# A helical minibinder at the tryptophan loop of a phosphatase domain

A tryptophan, with its broad indole ring, sits in a surface loop of the target, a phosphotyrosine protein phosphatase I domain-containing protein from Pseudomonadota. This loop, the helix after it and a second loop form the site for an 83-residue minibinder. All structures and outcomes here come from computer modelling and, however plausible, remain untested by experiment.

Target sequence: MLHSVFAAALFLCTANSCRSILAEAVFNHLAPVSMRAVSAGSKPCGWVHPQSLKALARAGIEQTGLYSKSQEVHAQLQPDVVITLCDNAANEPCPAYFDQAFKAHWGLADPAAQQGSEEEINAVFDQTVQIIRARVERFLQLPFNKLDTSHCVNELKLIGEITLAM

Starting binder: MTEKQQKVYDWYMNQDEEFEELFRYYYEENTPERGRELFERNILRSYQVARKEAGVELTDEEMEEVAEKLFDKLLEIYEEEER

The two are predicted to dock like this:
Amino acid sequence: MLHSVFAAALFLCTANSCRSILAEAVFNHLAPVSMRAVSAGSKPCGWVHPQSLKALARAGIEQTGLYSKSQEVHAQLQPDVVITLCDNAANEPCPAYFDQAFKAHWGLADPAAQQGSEEEINAVFDQTVQIIRARVERFLQLPFNKLDTSHCVNELKLIGEITLAM
Amino acid sequence: MTEKQQKVYDWYMNQDEEFEELFRYYYEENTPERGRELFERNILRSYQVARKEAGVELTDEEMEEVAEKLFDKLLEIYEEEER
């Protein structure tokens, strides 16, 4: 039973330019129309990282509508789950208006920190997209209507441990 | 532009290379008309960040003008680099 449960996910990073933007886009690409993700940052930088847009284009994922924004833009959203993607965001106080959400940490390396050739940077951004895809695919298979709170939190934690072996 | 508009404009123009690279992505990967539309839309949607950082409030129409001026200036810089 899904109709009492999940409608909105919120992905958080500090800058809201790379990891949380990628997660929002990948989620919305894979999810049924009844589910949506948004993203935000505690100190948003004010634009989407161009390498994020390039990586989404390479993956064939819609990028229309992505923008950098602060958490208060979503004060009225009432997300069902709030997922942090960087350690700084995980250690920051969560605004009170998100208190009702399940919380999880799906930590990712910062692809914007990668130095090197364009090919090396592309590879790191592409790898980040693929890890997010794997996590979101697993997330969308969870039987939320059958899990109690502690099992749901534990399943979300296990999803955050998914990486690509290669 | 007004003084308030200039503060927001200056905030964007003082950002690092990623902002100029964002312009290049939209401009080079689209027709000129579509690239302008996408760039300006991104700026307008992110205005709340610029407002907070610049410490001013603009109307939607004032911010639309700032976005247009940003695109025009970045295009001018881009064309000079291509000469």
């Amino acid at each position: 039973m899904l109709h009492s449960v999940f409608a909105a996910a919120l992905f958080l990073c500090t800058a809201n330019s790379c990891r949380s933007i990628l997660a929002e886009a990948v989620f919305n690409h894979l999810a049924p129309v009844s589910m949506r993700a948004v993203s935000a940052g505690s100190k948003p930088c004010g634009w989407v990282h161009p390498q994020s847009l390039k990586a989404l284009a390479r993956a064939g994922i819609e990028q229309t509508g992505l923008y950098s924004k602060s958490q208060e833009v979503h004060a009225q959203l009432q997300p069902d789950v709030v997922i942090t993607l960087c350690d700084n965001a995980a250690n920051e106080p969560c605004p009170a208006y998100f208190d009702q959400a399940f919380k999880a940490h799906w930590g990712l390396a910062d692809p914007a920190a990668q130095q090197g050739s364009e090919e090396e940077i592309n590879a790191v951004f592409d790898q980040t997209v693929q890890i997010i895809r794997a996590r979101v695919e697993r997330f969308l298979q969870l039987p939320f209507n059958k899990l109690d709170t502690s099992h749901c939190v534990n399943e979300l934690k296990l999803i955050g441990e998914i990486t690509l072996a290669m | 532009m007004t003084e308030k508009q200039q503060k927001v404009y200056d905030w964007y123009m003082n950002q690092d290379e990623e902002f100029e690279e964002l312009f290049r992505y939209y401009y080079e990967e689209n027709t000129p008309e579509r690239g302008r539309e996408l760039f300006e839309r991104n700026i307008l949607r992110s205005y709340q960040v610029a407002r907070k950082e610049a410490g001013v409030e603009l109307t939607d129409e004032e911010m639309e003008e700032v976005a247009e001026k940003l695109f025009d200036k970045l295009l001018e810089i881009y064309e000079e680099e291509e000469r």

At the outset, the binder's second helix lies along the target's Trp47, His49, Pro50 and Leu53, while its third helix meets the loops carrying Gly46 and Tyr67. Each variant makes one swap in the best design so far and is compared with it.

## The target helix around Lys54

With p.Tyr25Gln, predicted affinity decreases sharply. In the binder's second helix, Tyr25 rests against the target's Leu53, Lys54 and Gln63 and hydrogen-bonds to Gln63. The variant cannot be placed reliably on the target. Glutamine can still make hydrogen bonds, so the missing aromatic surface is the likelier cause.

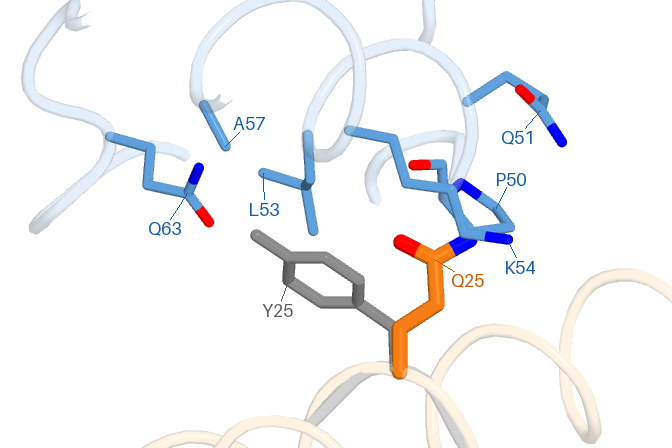
The p.Tyr25Gln variant laid onto the earlier design's pose near Leu53, Lys54 and Gln63, with the old side chain gray, the new one orange and target residues blue. Throughout, dashed lines are the polar contacts of just the one model drawn; a bond that most other predictions lack is treated as absent in the text.

One turn away, p.Glu21Lys underperforms in silico. The binder's Glu21 touches the target's Pro50, hydrogen-bonds to Gln51 and forms a salt bridge with Lys54. Lysine keeps only the proline contact and brings a positive charge near Lys54, which may add to the cost. The starting design stands.

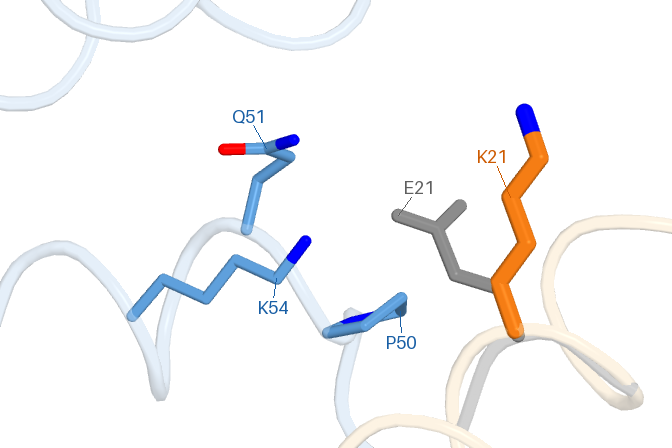
The p.Glu21Lys swap beside the target's Pro50, Gln51 and Lys54.

## The loops carrying Ser70 and Gly46

Predicted affinity increases with p.Gln48His. Gln48, in the binder's third helix, has no lasting partner, whereas histidine lies against the target's Lys69 and Val73 and hydrogen-bonds to the backbone of Ser70. A flat ring with polar nitrogens seems well suited to this mixed surface. The binder's Leu22 also gains contact with the target's Pro50, and the variant becomes the best design so far.

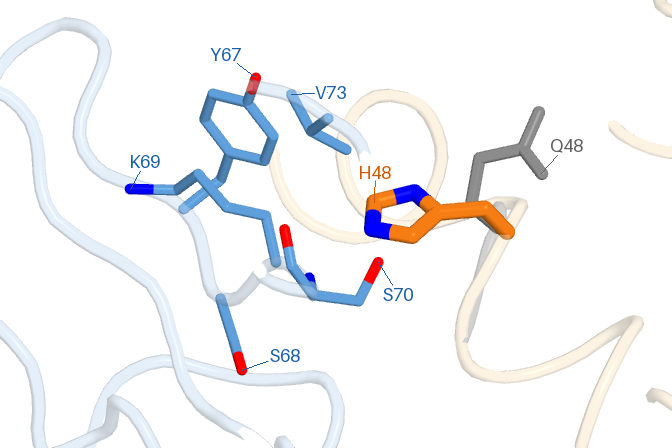
The p.Gln48His swap with the target's Lys69, Ser70 and Val73.

In the binder's first helix, p.Tyr12Asp is predicted to be severely damaging. Tyr12 only grazes the target's Gly46, yet with aspartate the model finds no dependable arrangement of the complex. So faint a contact does not explain the loss; the ring may instead support the binder's own fold.

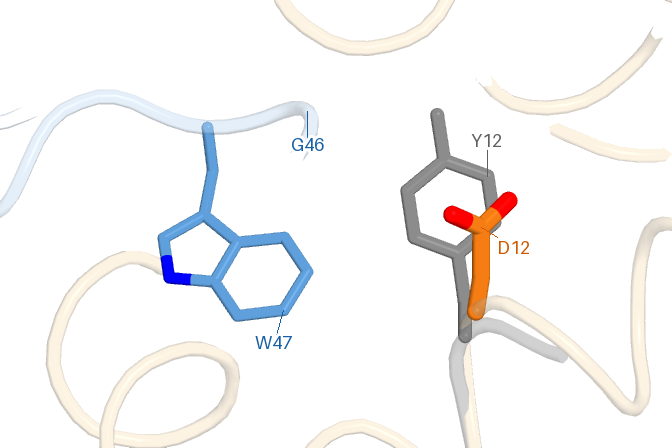
The p.Tyr12Asp swap near the target's Gly46 and Trp47.

The variant p.Ser46Gln underperforms badly in silico. Ser46, in the binder's third helix, sits against the target's Gly46 and hydrogen-bonds to the backbone of Ser68. Glutamine adds backbone hydrogen bonds to Gly46 and Trp47 and touches Tyr67. Elsewhere, however, the binder's Trp11, Leu22 and Tyr25 lose contact with Trp47, Pro50 and Gln63, respectively. The longer side chain may wedge the surfaces apart.

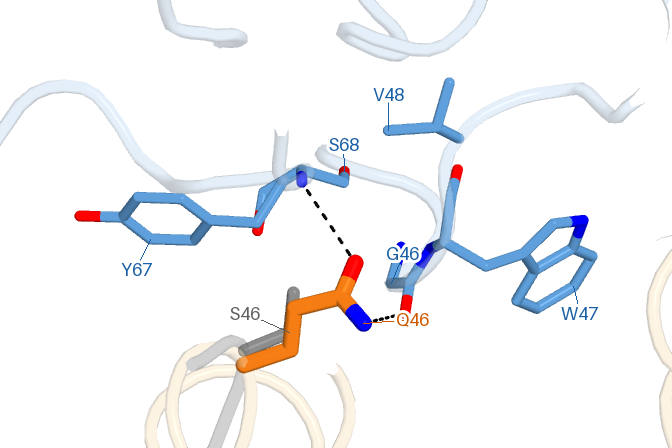
The p.Ser46Gln swap among the target's Gly46, Trp47, Tyr67 and Ser68.

## Around Trp47 and Pro50

For p.Phe19Leu, predicted affinity decreases. Phe19, in the binder's second helix, leans on the target's Trp47, while leucine makes no persistent contact. The binder's Glu18 also stops resting against the target's His49. Hydrophobicity alone appears insufficient here without the reach and flat face of a ring.

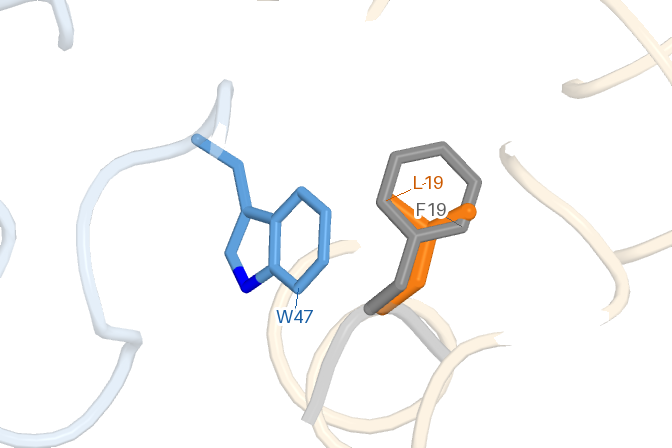
The p.Phe19Leu swap next to the target's Trp47.

A steep decrease in predicted affinity follows p.Tyr12Lys. Lysine turns the binder's glancing contact with the target's Gly46 into a hydrogen bond to that residue's backbone, but the binder's Trp11 and Phe19 both come away from Trp47. With either charge faring poorly at position 12, tyrosine plausibly helps hold the neighbouring aromatic residues in place.

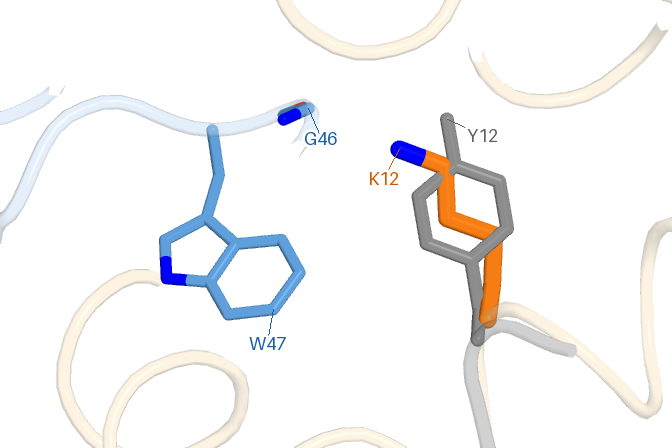
The p.Tyr12Lys swap near the target's Gly46 and Trp47.

The model rates p.Glu21Tyr as highly damaging. In the best design so far, the binder's Glu21 steadily contacts only the target's Pro50. Tyrosine does likewise, though the binder's Trp11 loses touch with Trp47. These contacts leave the size of the drop unexplained. Both replacements at position 21 remove a negative charge near the target's Lys54, which may matter even without a steady salt bridge.

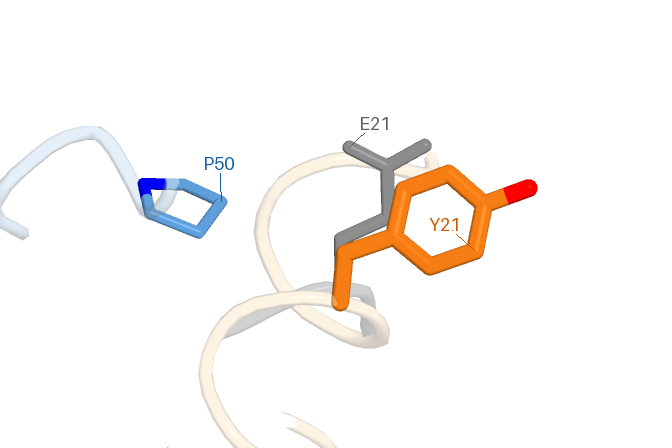
The p.Glu21Tyr swap against the target's Pro50.

The swap p.Glu18Arg is predicted to be advantageous. Glu18, early in the binder's second helix, touches and hydrogen-bonds to the target's His49. Arginine gives up that bond but stretches across Trp47, His49 and Pro50, its long chain and planar tip probably suiting this cluster of rings. The binder's Gln15 gains a hydrogen bond to Trp47 as Trp11 loses contact with it. This is now the best design so far.

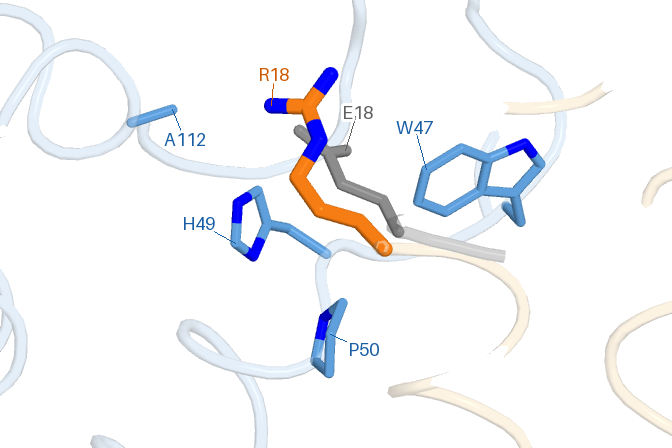
The p.Glu18Arg swap with the target's Trp47, His49 and Pro50.

Predicted affinity decreases greatly with p.Leu22Gly. The binder's Leu22 spans the target's Trp47 and Pro50, whereas glycine merely brushes the proline. The binder's Gln15 and Tyr25 also stop resting against Trp47 and Gln63, respectively. Removing the side chain likely leaves a hollow in the interface and may loosen the second helix.

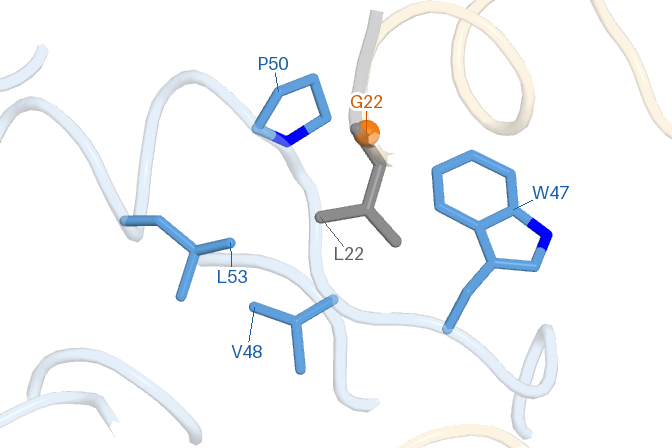
The p.Leu22Gly swap near the target's Trp47 and Pro50.

In the loop before that helix, p.Gln15Ile underperforms by a wide margin in silico. The binder's Gln15 both touches and hydrogen-bonds to the target's Trp47. Isoleucine keeps only the nonpolar contact, and the binder's Arg18 slips off the tryptophan. Beyond the lost bond, a branched side chain may distort the loop.

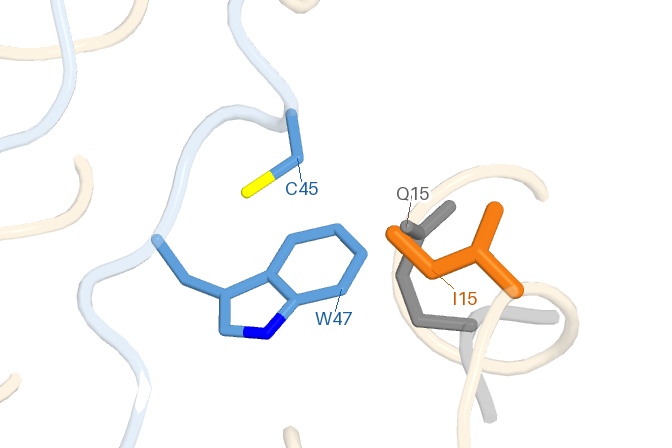
The p.Gln15Ile swap beside the target's Cys45 and Trp47.

The variant p.Leu22Gln is predicted to be damaging, though less so than glycine at this binder position. Glutamine still meets the target's Pro50 and adds a hydrogen bond to the backbone of Val48, but loses Trp47. Both replacements give up the tryptophan contact, suggesting that this spot needs nonpolar bulk.

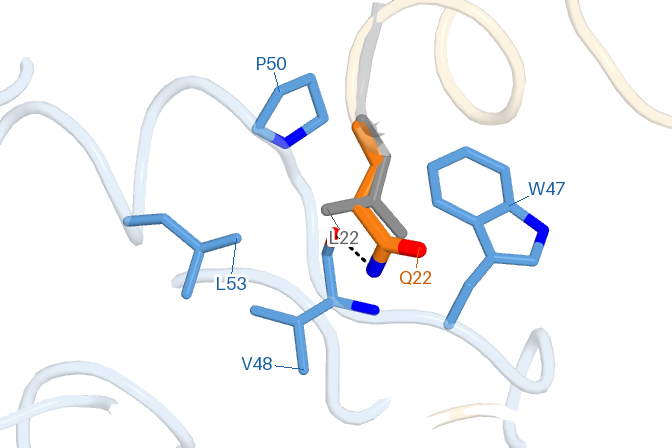
The p.Leu22Gln swap among the target's Trp47, Val48 and Pro50.

## The margins and the Gly46 loop

The swap p.Glu17Gly outperforms the best design so far in silico. Neither residue engages the target from this binder loop, but other contacts shift. The binder's Arg18 uses its backbone to hydrogen-bond to Trp47 and leaves His49, Gln15 lets go of Trp47, and Leu38 reaches the target's Thr64. Glycine's flexibility may let the loop settle differently. The swap is carried forward.

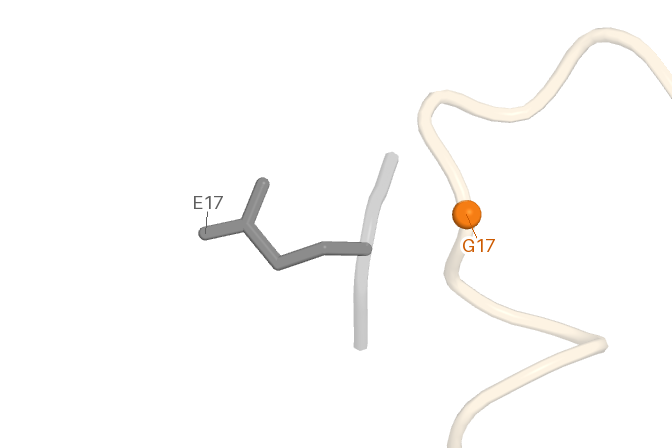
The p.Glu17Gly swap, with no target residue close enough to be drawn.

In the third helix, p.Lys52Glu is predicted to be tolerated, with essentially no change. Neither side chain holds a contact with the target, which probably explains why reversing the charge matters so little. The binder keeps Lys52.

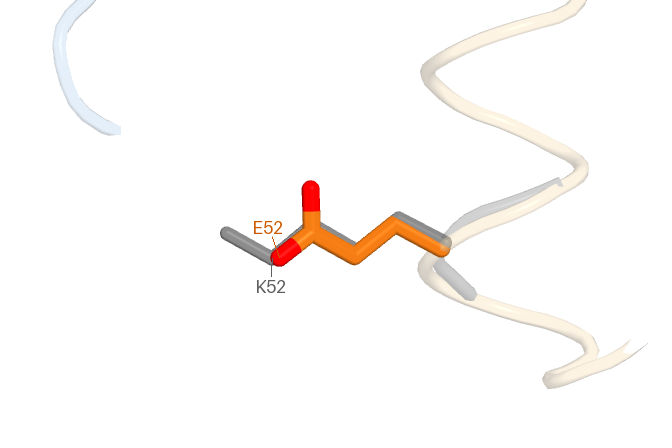
The p.Lys52Glu swap, with no target residue near enough to be shown.

With p.Ser46Asn, predicted affinity decreases. Like the binder's serine, asparagine touches the target's Gly46, and it adds a hydrogen bond to that backbone. Meanwhile the binder's Tyr26 loses the target's Leu53. As with glutamine, a new bond accompanies lost packing elsewhere, suggesting little spare room here.

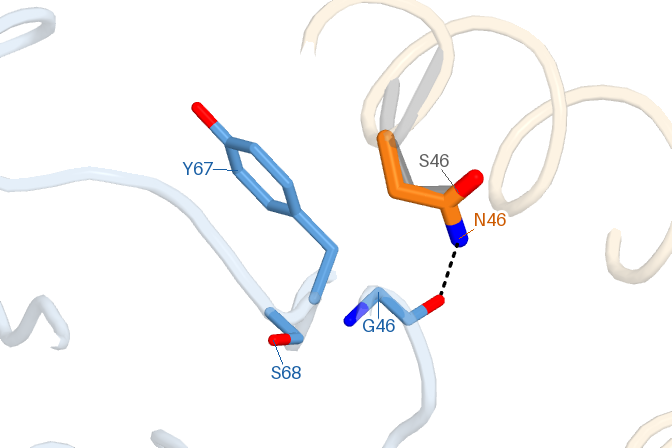
The p.Ser46Asn swap near the target's Gly46, Tyr67 and Ser68.

## The whole interface

The best design overall combines p.Gln48His, p.Glu18Arg and p.Glu17Gly. It far outperforms the starting binder in silico, and its interface is modelled with confidence.

Final binder: MTEKQQKVYDWYMNQDGRFEELFRYYYEENTPERGRELFERNILRSYHVARKEAGVELTDEEMEEVAEKLFDKLLEIYEEEER

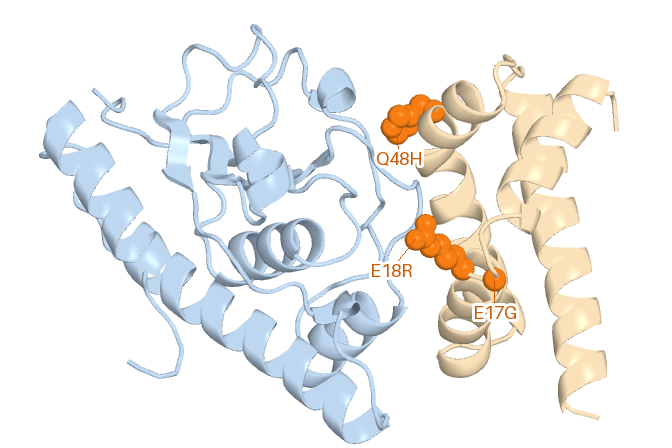
The final complex, with the target pale blue, the binder pale orange and side chains that differ from the start as orange spheres.

The predictions favor a binder that covers the target's Trp47 and Pro50 with broad side chains: arginine at binder position 18, an aromatic ring at 19 and nonpolar bulk at 22. Along the target's helix, they favor tyrosine at 25, against Leu53 and Lys54, and glutamate at 21. From the third helix, a small serine at 46 fits against the target's Gly46, while histidine at 48 reaches Lys69, Ser70 and Val73. In support, the model prefers Tyr12, Gln15 and a flexible Gly17 in the binder.

The swaps to avoid, by these predictions, put a charge at 12, isoleucine at 15 or a larger amide at 46, or strip away the side chains at 19, 21, 22 and 25. Extra hydrogen bonds to the target's backbone are not predicted to pay when they cost the surrounding packing.